# Mutating an antibody Fv against a Paenibacillus monooxygenase

The target was an antibiotic biosynthesis monooxygenase from Paenibacillus, and the site was a patch of helices, strands and loops on its surface.

Target sequence: MYIEMLTIVVQEGFAEQVAARFTAPAEVEKAEGFLDLSVMAKRPSKGEQEVIVMIRWSSEAHWKAWEVSEPHLEGHRRERERGKPPFVVSSKSAVYAVHATKGPAGAE

Starting Fv: VH: QVQLVQSGAEVKKPGSSVKVSCKASGYTFSVSLLHWVRQAPGQGLEWIGYILPLYGMTEYNQNFKDKATITADESTNTAYMELSSLRSEDTAFYFCARLTNRKAYWGQGTTVTVSS VL: DIQLTQSPSSLSASVGDRVTMSCKSSQSFSSVTKGNRFLAWYQQKPGKAPKLLIYWASKLASGVPSRFSGSGSGTDFTLTISSLQPEDIATYYCHQNLDGYTFGGGTKLEIK

Co-folded model of the target and the binder:
């Protein structure tokens, strides 16, 4: 399993707009190996709020195949044309290989 | 249109190796996963593994990690599967396939026969 | 990898019968959002490559007759043929791509 995390800092009051944008139907949901997407919001602090978008992938190969896919590249072109929303303070991404996972007791 | 054309039937002796090819057309080979699946006579389908050709990234079914080696040649749009240390239990049809969430495309299959 | 157990291993029925077959997973697909999207059914006729029949547990692939339907969630999935036709003689495999790519052992369907 391979996890992609987007950390987006917004002005306080705008976390729901980020969540709505990422929960709308998108091409990534059709990608092979896409497992799910979660949007998480931290409590606001100093007029800002951190939002994390976490995407779970079956493997690094599935994530890489998505990264070079035409739907993904087209999505990036559209994002550039639309421009950054003025309420976004910063954004960054990171990817993680999952080394271990635990389930509920007795689920194994 | 997606087409996967496999190499011809092979007859091999125990202890030898075999390399099956799969030539792909009708899609972008380098950036798509290509799978190998086997079917022994009268048996079910077994997933062997896949390759993402551009990066040479592979994943194997644990049962095949010491048996199969999957490679690709982007210049010819051709994937390969090599089976080592052949035994009679390796006698089967071997398919290459493009398996997506909504569509599947299969090669015609390659018979590998291992006989002493 | 996820193991898929199909039952029955073989099945014999008459033309016009309602046919049902089962696929059980070693792991729950409810562990991910919309986990049903990782379960598919294939039809394979003798001497042919498998054909995708159902994807996302319940969606018909292109060109598949409406007498085929799929259902289920969690660990239990079902393929149903509402009115069996002679051309439905085949082996049916469930398939998952949630963790690896595995097939069930198959259900061989024959016409009486």
């Amino acid at each position: 399993m391979y996890i992609e995390m987007l950390t987006i800092v917004v002005q306080e009051g705008f976390a729901e707009q980020v969540a709505a944008r990422f929960t709308a139907p998108a091409e990534v949901e059709k990608a092979e190996g896409f497992l799910d997407l979660s949007v998480m919001a931290k409590r606001p602090s100093k007029g800002e709020q951190e939002v994390i978008v976490m995407i779970r992938w079956s493997s690094e190969a599935h994530w890489k195949a998505w990264e070079v896919s035409e739907p993904h590249l087209e999505g990036h072109r559209r994002e550039r044309e639309r421009g950054k929303p003025p309420f976004v303070v910063s954004s960054k991404s990171a990817v993680y290989a999952v080394h271990a996972t635990k389930g509920p007791a007795g689920a194994e | 249109q997606v087409q996967l054309v496999q190499s011809g039937a092979e007859v091999k002796k125990p202890g030898s190796s075999v390399k099956v090819s799969c030539k792909a057309s009708g899609y972008t080979f380098s950036v798509s996963l290509l799978h190998w699946v086997r079917q022994a006579p009268g048996q079910g389908l077994e997933w062997i593994g896949y390759i993402l050709p551009l990066y040479g990234m592979t994943e194997y079914n644990q049962n095949f990690k010491d048996k199969a080696t999957i490679t690709a040649d982007e210049s010819t749009n051709t994937a390969y599967m090599e089976l080592s240390s052949l035994r009679s239990e390796d006698t089967a049809f071997y398919f290459c396939a493009r398996l997506t969430n909504r569509k599947a495309y299969w090669g015609q299959g390659t018979t590998v026969t291992v006989s002493s | 990898d996820i193991q898929l157990t199909q039952s029955p291993s073989s099945l014999s029925a008459s033309v016009g019968d309602r046919v049902t077959m089962s696929c059980k997973s070693s792991q729950s697909f409810s562990s991910v959002t919309k986990g049903n999207r990782f379960l598919a059914w294939y039809q394979q006729k003798p001497g042919k490559a498998p054909k995708l029949l159902i994807y996302w547990a319940s969606k018909l692939a292109s060109g598949v007759p409406s007498r085929f339907s799929g259902s289920g969630s969690g660990t239990d999935f079902t393929l149903t043929i509402s009115s069996l036709q002679p051309e439905d003689i085949a082996t049916y495999y469930c398939h998952q791509n949630l963790d690896g790519y595995t097939f069930g052992g198959g259900t061989k369907l024959e016409i009486k």

One part of the site spanned target E29 to S38, including acidic E32 and hydrophobic L35. The other ran from target R56 into a helix presenting E60, A61, H62, K64, A65 and V68.

Binder residues are marked HC (heavy chain) or LC (light chain), and unmarked residues belong to the target. Numbering is sequential along each chain, not an antibody scheme. All structures and outcomes were predicted rather than measured, and real binding may differ. Each round mutated the running best, initially the starting Fv.

## Round 1: HC M57L + HC N101I

HC M57 in CDR-H2 lay against target E60, A61 and K64, while HC N101 in CDR-H3 hydrogen-bonded to the A31 backbone and touched E32. The pair was disfavored by the calculation and dropped. No reliable pose emerged, though isoleucine's inability to form side-chain hydrogen bonds may have mattered.

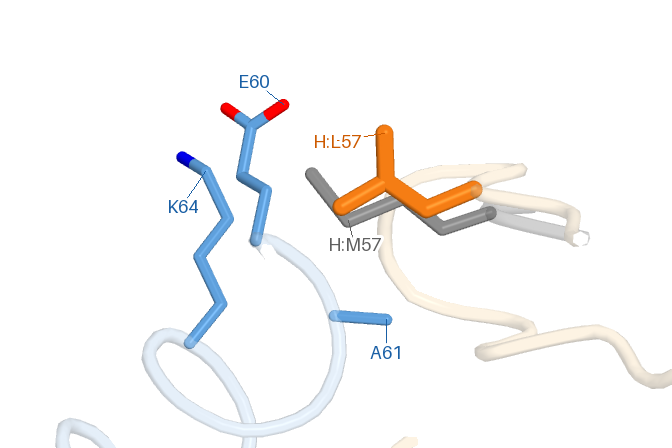
HC M57L, with the old side chain gray, the new one orange, and target E60, A61 and K64 blue. In every panel, a dashed line is a polar contact in that particular model; only those that persist from model to model count as bonds in the text.

## Round 2: HC L52G + HC N101S

HC L52 in CDR-H2 covered target A61, K64 and A65, and HC N101 reached the A31 backbone. Computed binding went down sharply. The Fv could not be placed with confidence. Shortening both side chains plausibly sacrificed hydrophobic cover and polar reach.

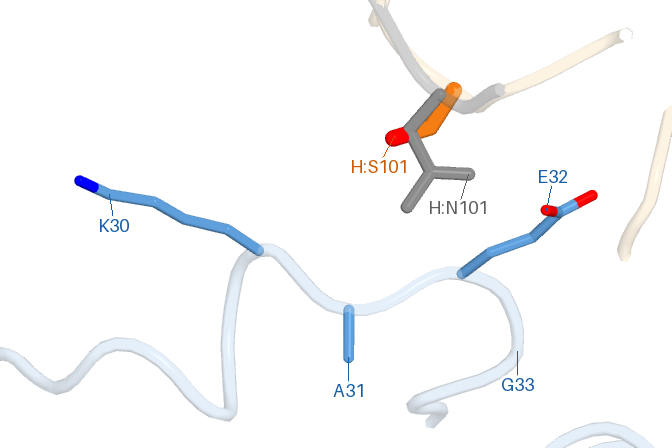
HC N101S laid onto the earlier pose, with target K30, A31 and E32.

## Round 3: HC L52Y + HC N101Y

Tyrosine replaced the same residues, one on the target helix and one beside A31 and E32. This variant came out far behind in the prediction. Its contacts were uncertain, but a ring may have been too bulky at either position.

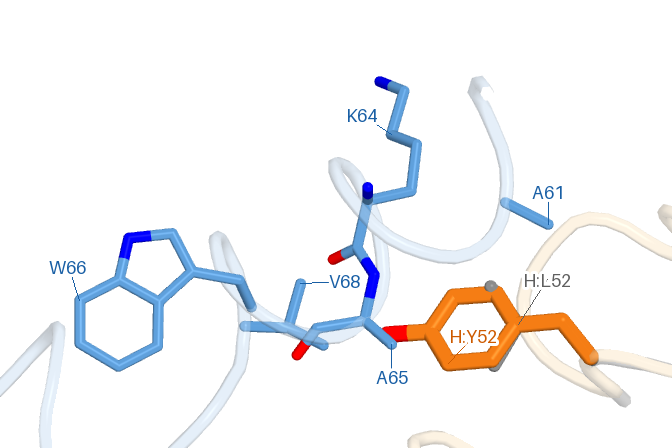
HC L52Y overlaid on the earlier pose, near target A61, K64 and A65.

## Round 4: HC L33I + LC F38Y

HC L33 in CDR-H1 touched target H62, and LC F38 in CDR-L1 rested on F34 and L35. Computed binding was about unchanged, so neither mutation was kept. The isoleucine added A61, the tyrosine added hydrogen bonds to the F34 and L35 backbone, and LC V32 settled against L35. The new bonds may only have repaid the cost of removing water from those groups.

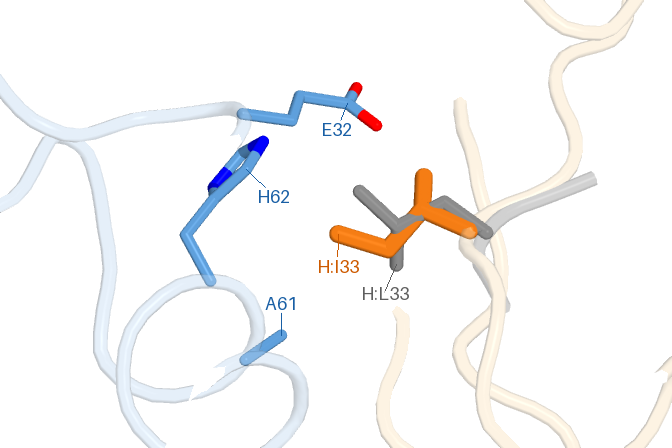
HC L33I with target E32, A61 and H62.

## Round 5: HC Y50S + HC E59D

In CDR-H2, HC Y50 hydrogen-bonded to target S59 and leaned on A61 and H62, while HC E59 grazed S59. The result was a poorer predicted binder, with no dependable pose. Serine may have left unfilled space where the ring had been.

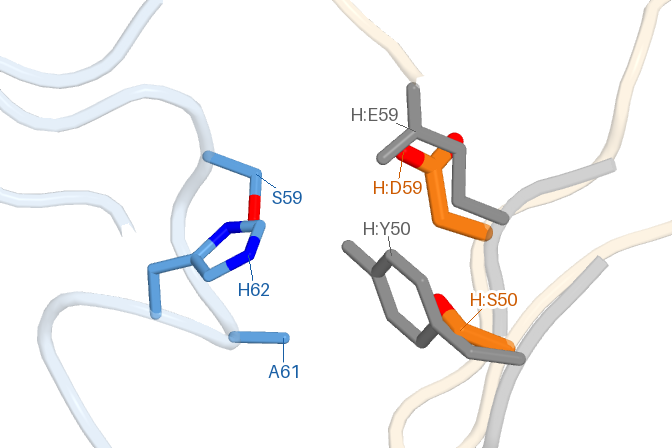
HC Y50S + HC E59D beside target S59, A61 and H62.

## Round 6: HC M57R + LC S31Q

HC M57 contacted target E60, A61 and K64, and the backbone of LC S31 in CDR-L1 hydrogen-bonded to R56. The modelled interaction got much weaker, and its geometry was unresolved. Arginine could in principle pair with E60, but it may instead have been repelled by K64.

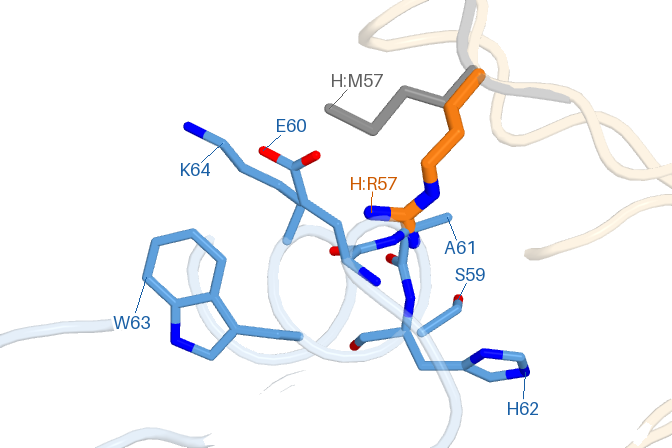
HC M57R superimposed on the earlier pose, with target E60, A61 and K64.

## Round 7: HC R98H + LC V32D

HC R98 in CDR-H3 only brushed target E32, as LC V32 did L35, D36 and R56. The calculation strongly disfavored the pair and gave no trustworthy placement. A carboxylate near D36 may have been repelled, or the arginine may have supported its own loop.

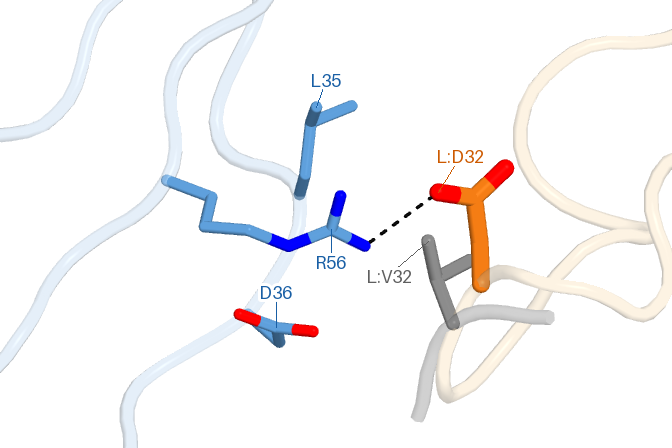
LC V32D with target L35, D36 and R56.

## Round 8: HC V31T + HC E59Y

HC V31 in CDR-H1 sat against target V68, and HC E59 was marginally in contact with S59. Computed binding went down. With no reliable structure, the contacts could not explain why.

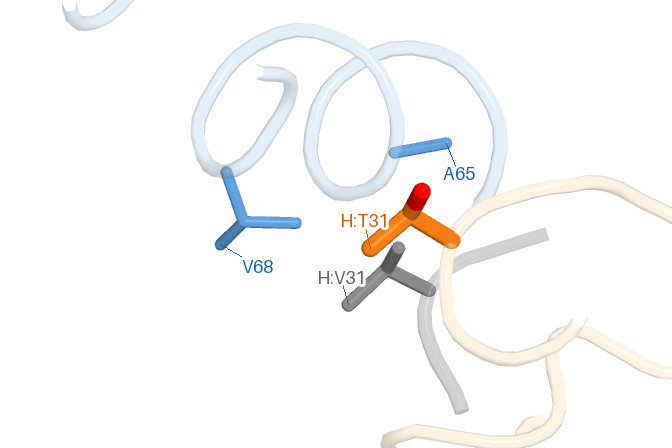
HC V31T near target A65 and V68.

## Round 9: HC Y50I + HC L52R

HC Y50 engaged target S59, A61 and H62, next to HC L52 on A61, K64 and A65. The variant was a far poorer predicted binder. Its pose was uncertain, but a positive charge facing alanines and a lysine was a likely liability.

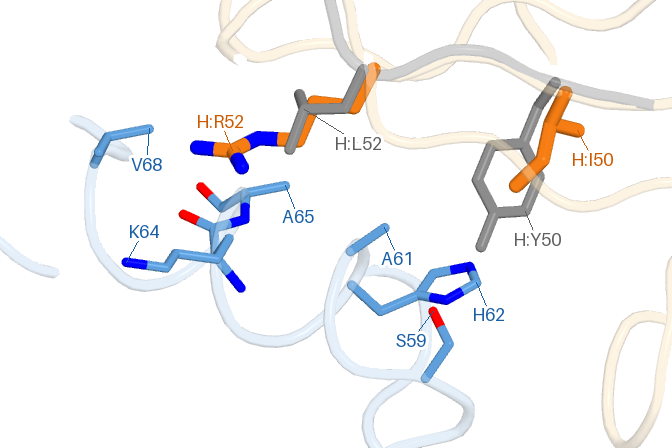
HC Y50I + HC L52R laid onto the earlier pose, with target A61, H62, K64 and A65.

## Round 10: HC M57L + LC S31E

HC M57 lay along target E60, A61 and K64, and LC S31 held R56 through its backbone. The pair came out about level in the prediction and was not kept.

Leucine preserved the methionine's contacts and HC Y55 gained V68, but the glutamate scarcely reached R56. HC N101 lost its bond to A31, LC T33 stopped packing against D36, and HC R102 moved away from like-charged K30. Gains and losses may have cancelled. Leucine's apparent fit pointed toward HC N101I as the trouble in round 1.

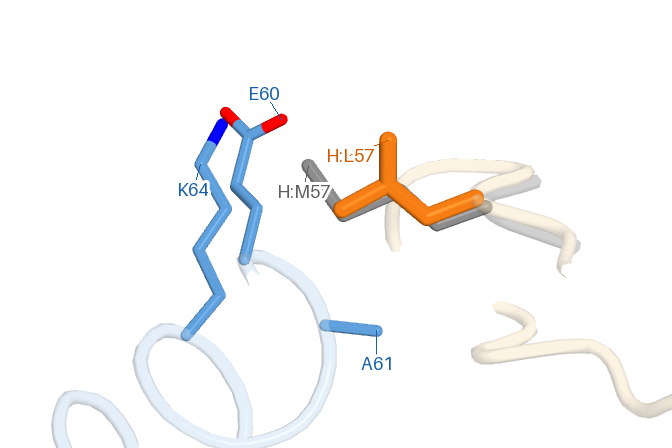
HC M57L against target E60, A61 and K64.

## Round 11: LC S31A + LC Y101D

LC S31 made its backbone bond to target R56, while LC Y101 in CDR-L3 hydrogen-bonded to E32 and H62 and pressed against the histidine. The modelled interaction got weaker, leaving no clear pose. Aspartate was probably too short to bridge those residues, and it shared the charge of E32.

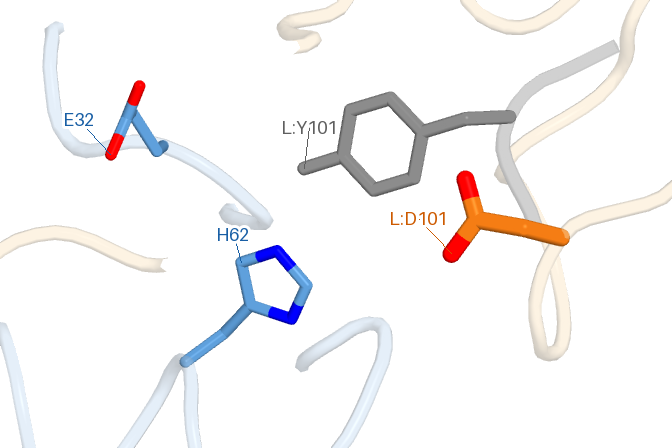
LC Y101D with target E32 and H62.

## Round 12: HC L33I + LC T33S

HC L33 touched target H62, and LC T33 in CDR-L1 met D36 through packing and a backbone hydrogen bond. Computed binding held roughly steady, and the starting Fv remained the running best. Isoleucine again added A61 and HC H35 bonded to E32, perhaps offsetting the serine's much looser contact with D36.

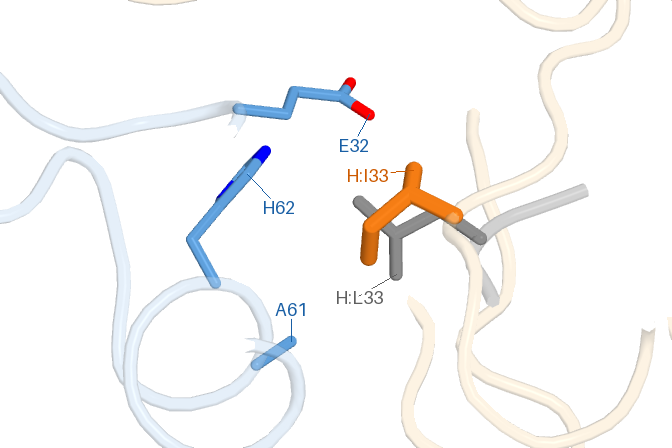
HC L33I beside target E32, A61 and H62.

## Round 13: HC R102Q + LC L98Y

HC R102 in CDR-H3 held a positive charge near target K30, and LC L98 in CDR-L3 skimmed L35 and S58. The pair was favored by the calculation and became the running best.

The glutamine made no lasting contact, while the tyrosine packed against L35. HC Y55 reached V68, and backbone hydrogen bonds joined LC S30 to R56 and LC V32 to D36, although LC F38 left F34. Relieved repulsion, better cover of L35, or both could explain the gain.

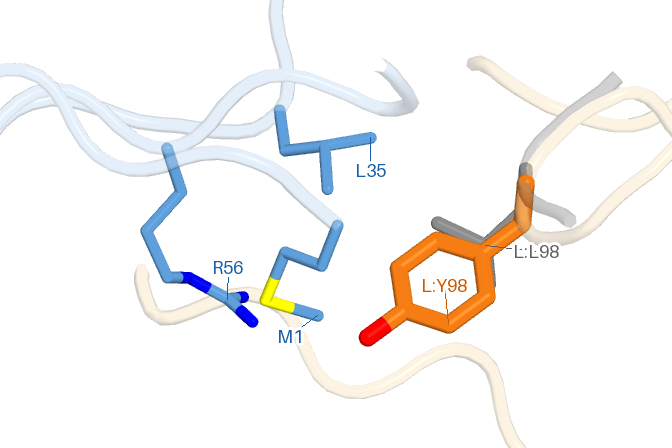
LC L98Y with target M1, L35 and R56.

## Round 14: HC L52F + HC Y55W

In CDR-H2, HC L52 lay on target A61, K64 and A65, and HC Y55 on K64 and V68. The variant fell far behind the new running best in the prediction. It had no well-defined pose, possibly because the larger rings crowded the helix.

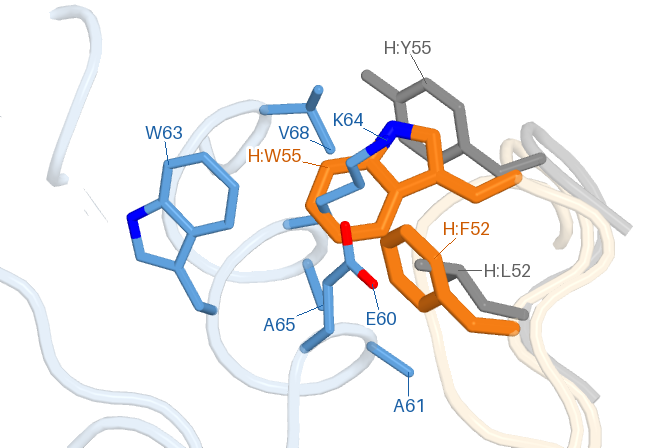
HC L52F + HC Y55W overlaid on the earlier pose, with target A61, K64, A65 and V68.

## Round 15: HC E59Y + LC V32H

HC E59 grazed target S59, while LC V32 touched D36 and hydrogen-bonded to it through the backbone. Computed binding went down. The tyrosine found no stable partner, the histidine touched D36 without the bond, and LC S30 released R56. HC E59Y had also featured in round 8, making it a suspect, though it was never tested alone.

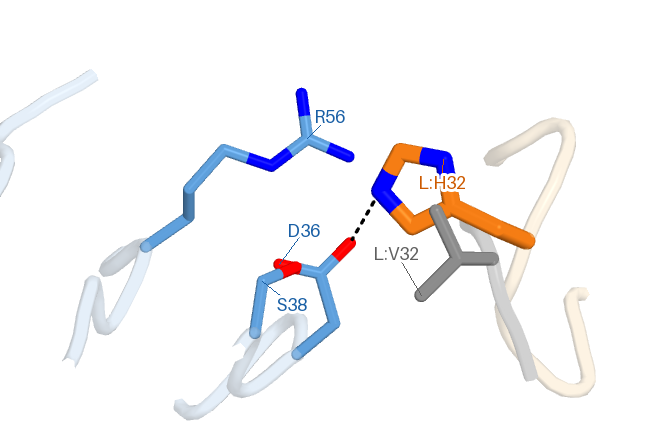
LC V32H near target D36, S38 and R56.

## Round 16: HC V31T + HC Y50L

HC V31 contacted target V68, and HC Y50 bonded to S59 while covering A61 and H62. The modelled interaction got stronger, and both mutations were carried forward.

Threonine kept V68, but the leucine hardly reached A61 and H62. HC L33 gained E32 and A65, and HC H35 hydrogen-bonded to E32. Meanwhile HC L52 lost A61, and the backbone bonds from LC S30 and LC V32 disappeared. A smaller but still hydrophobic residue at HC 50 may have let CDR-H1 settle closer. In round 9, any such effect of isoleucine could have been masked by HC L52R.

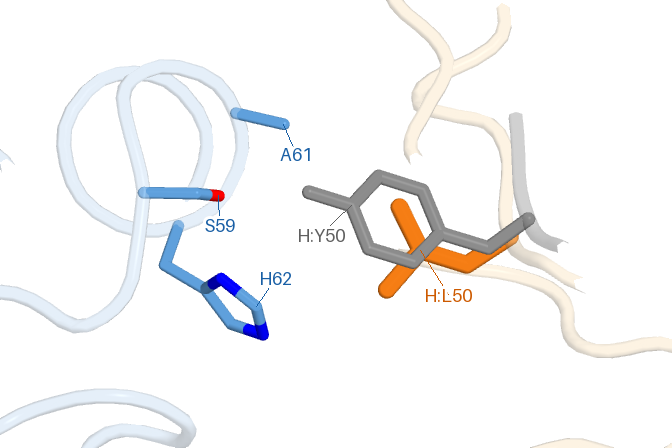
HC Y50L with target S59, A61 and H62.

## Round 17: HC L33P + LC Y101W

HC L33 now touched target E32, A61, H62 and A65, and LC Y101 still bridged E32 and H62. Computed binding dropped steeply, and no credible pose remained. Proline may have distorted CDR-H1, while tryptophan lacked the bridging hydroxyl.

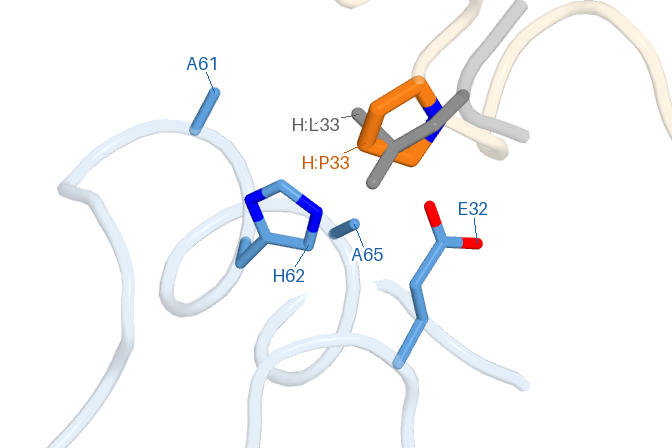
HC L33P among target E32, A61, H62 and A65.

## Round 18: HC M57L + HC T100G

HC M57 still rested on target E60, A61 and K64, and HC T100 in CDR-H3 just brushed E32. The pair came out ahead in the prediction and was kept. Both new residues made the same contacts as the old, leaving the gain unexplained. Glycine may have eased the loop's conformation, or leucine may have suited the rearranged interface.

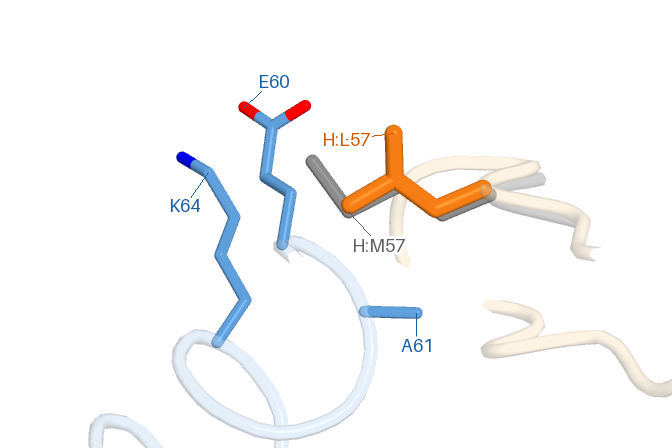
HC M57L alongside target E60, A61 and K64.

## The final design

The round 18 design was the best overall, carrying HC V31T + HC Y50L + HC M57L + HC T100G + HC R102Q + LC L98Y. It was a far better predicted binder than the start, with a moderately confident interface.

Final Fv: VH: QVQLVQSGAEVKKPGSSVKVSCKASGYTFSTSLLHWVRQAPGQGLEWIGLILPLYGLTEYNQNFKDKATITADESTNTAYMELSSLRSEDTAFYFCARLGNQKAYWGQGTTVTVSS VL: DIQLTQSPSSLSASVGDRVTMSCKSSQSFSSVTKGNRFLAWYQQKPGKAPKLLIYWASKLASGVPSRFSGSGSGTDFTLTISSLQPEDIATYYCHQNYDGYTFGGGTKLEIK

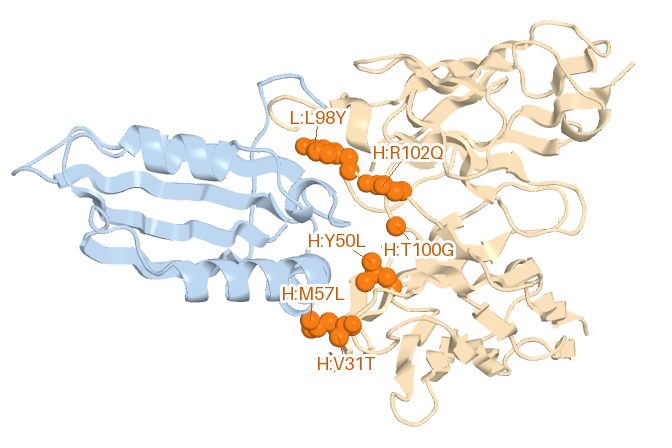
The final complex, with the target pale blue, the binder pale orange and the mutated side chains as orange spheres.

## What the predictions favored

Along the target helix, the predictions favored medium-sized hydrophobic side chains: leucines at HC 33, HC 52 and HC 57, with another at HC 50 making little contact. HC T31, HC L54 and HC Y55 covered target V68.

Around target E32, they favored well-placed polar groups. HC H35 bonded to E32, LC Y101 bridged E32 and H62, and HC N101 bonded to the K30 and A31 backbone. Aromatics flanked this network, with LC F38 and LC Y98 on L35 and LC W56 on K30. Neutral glutamine at HC 102 and glycine at HC 100 each accompanied a predicted gain.

Because mutations came in pairs, individual blame remained tentative. The clearest thing to avoid was replacing HC L52, since every variant with glycine, arginine or an aromatic there was strongly disfavored. The calculation also disfavored variants that replaced HC N101, HC E59, HC R98, LC V32 or LC Y101, or that put proline at HC 33 or arginine at HC 57. Fit and charge appeared to matter more than simply adding hydrogen bonds.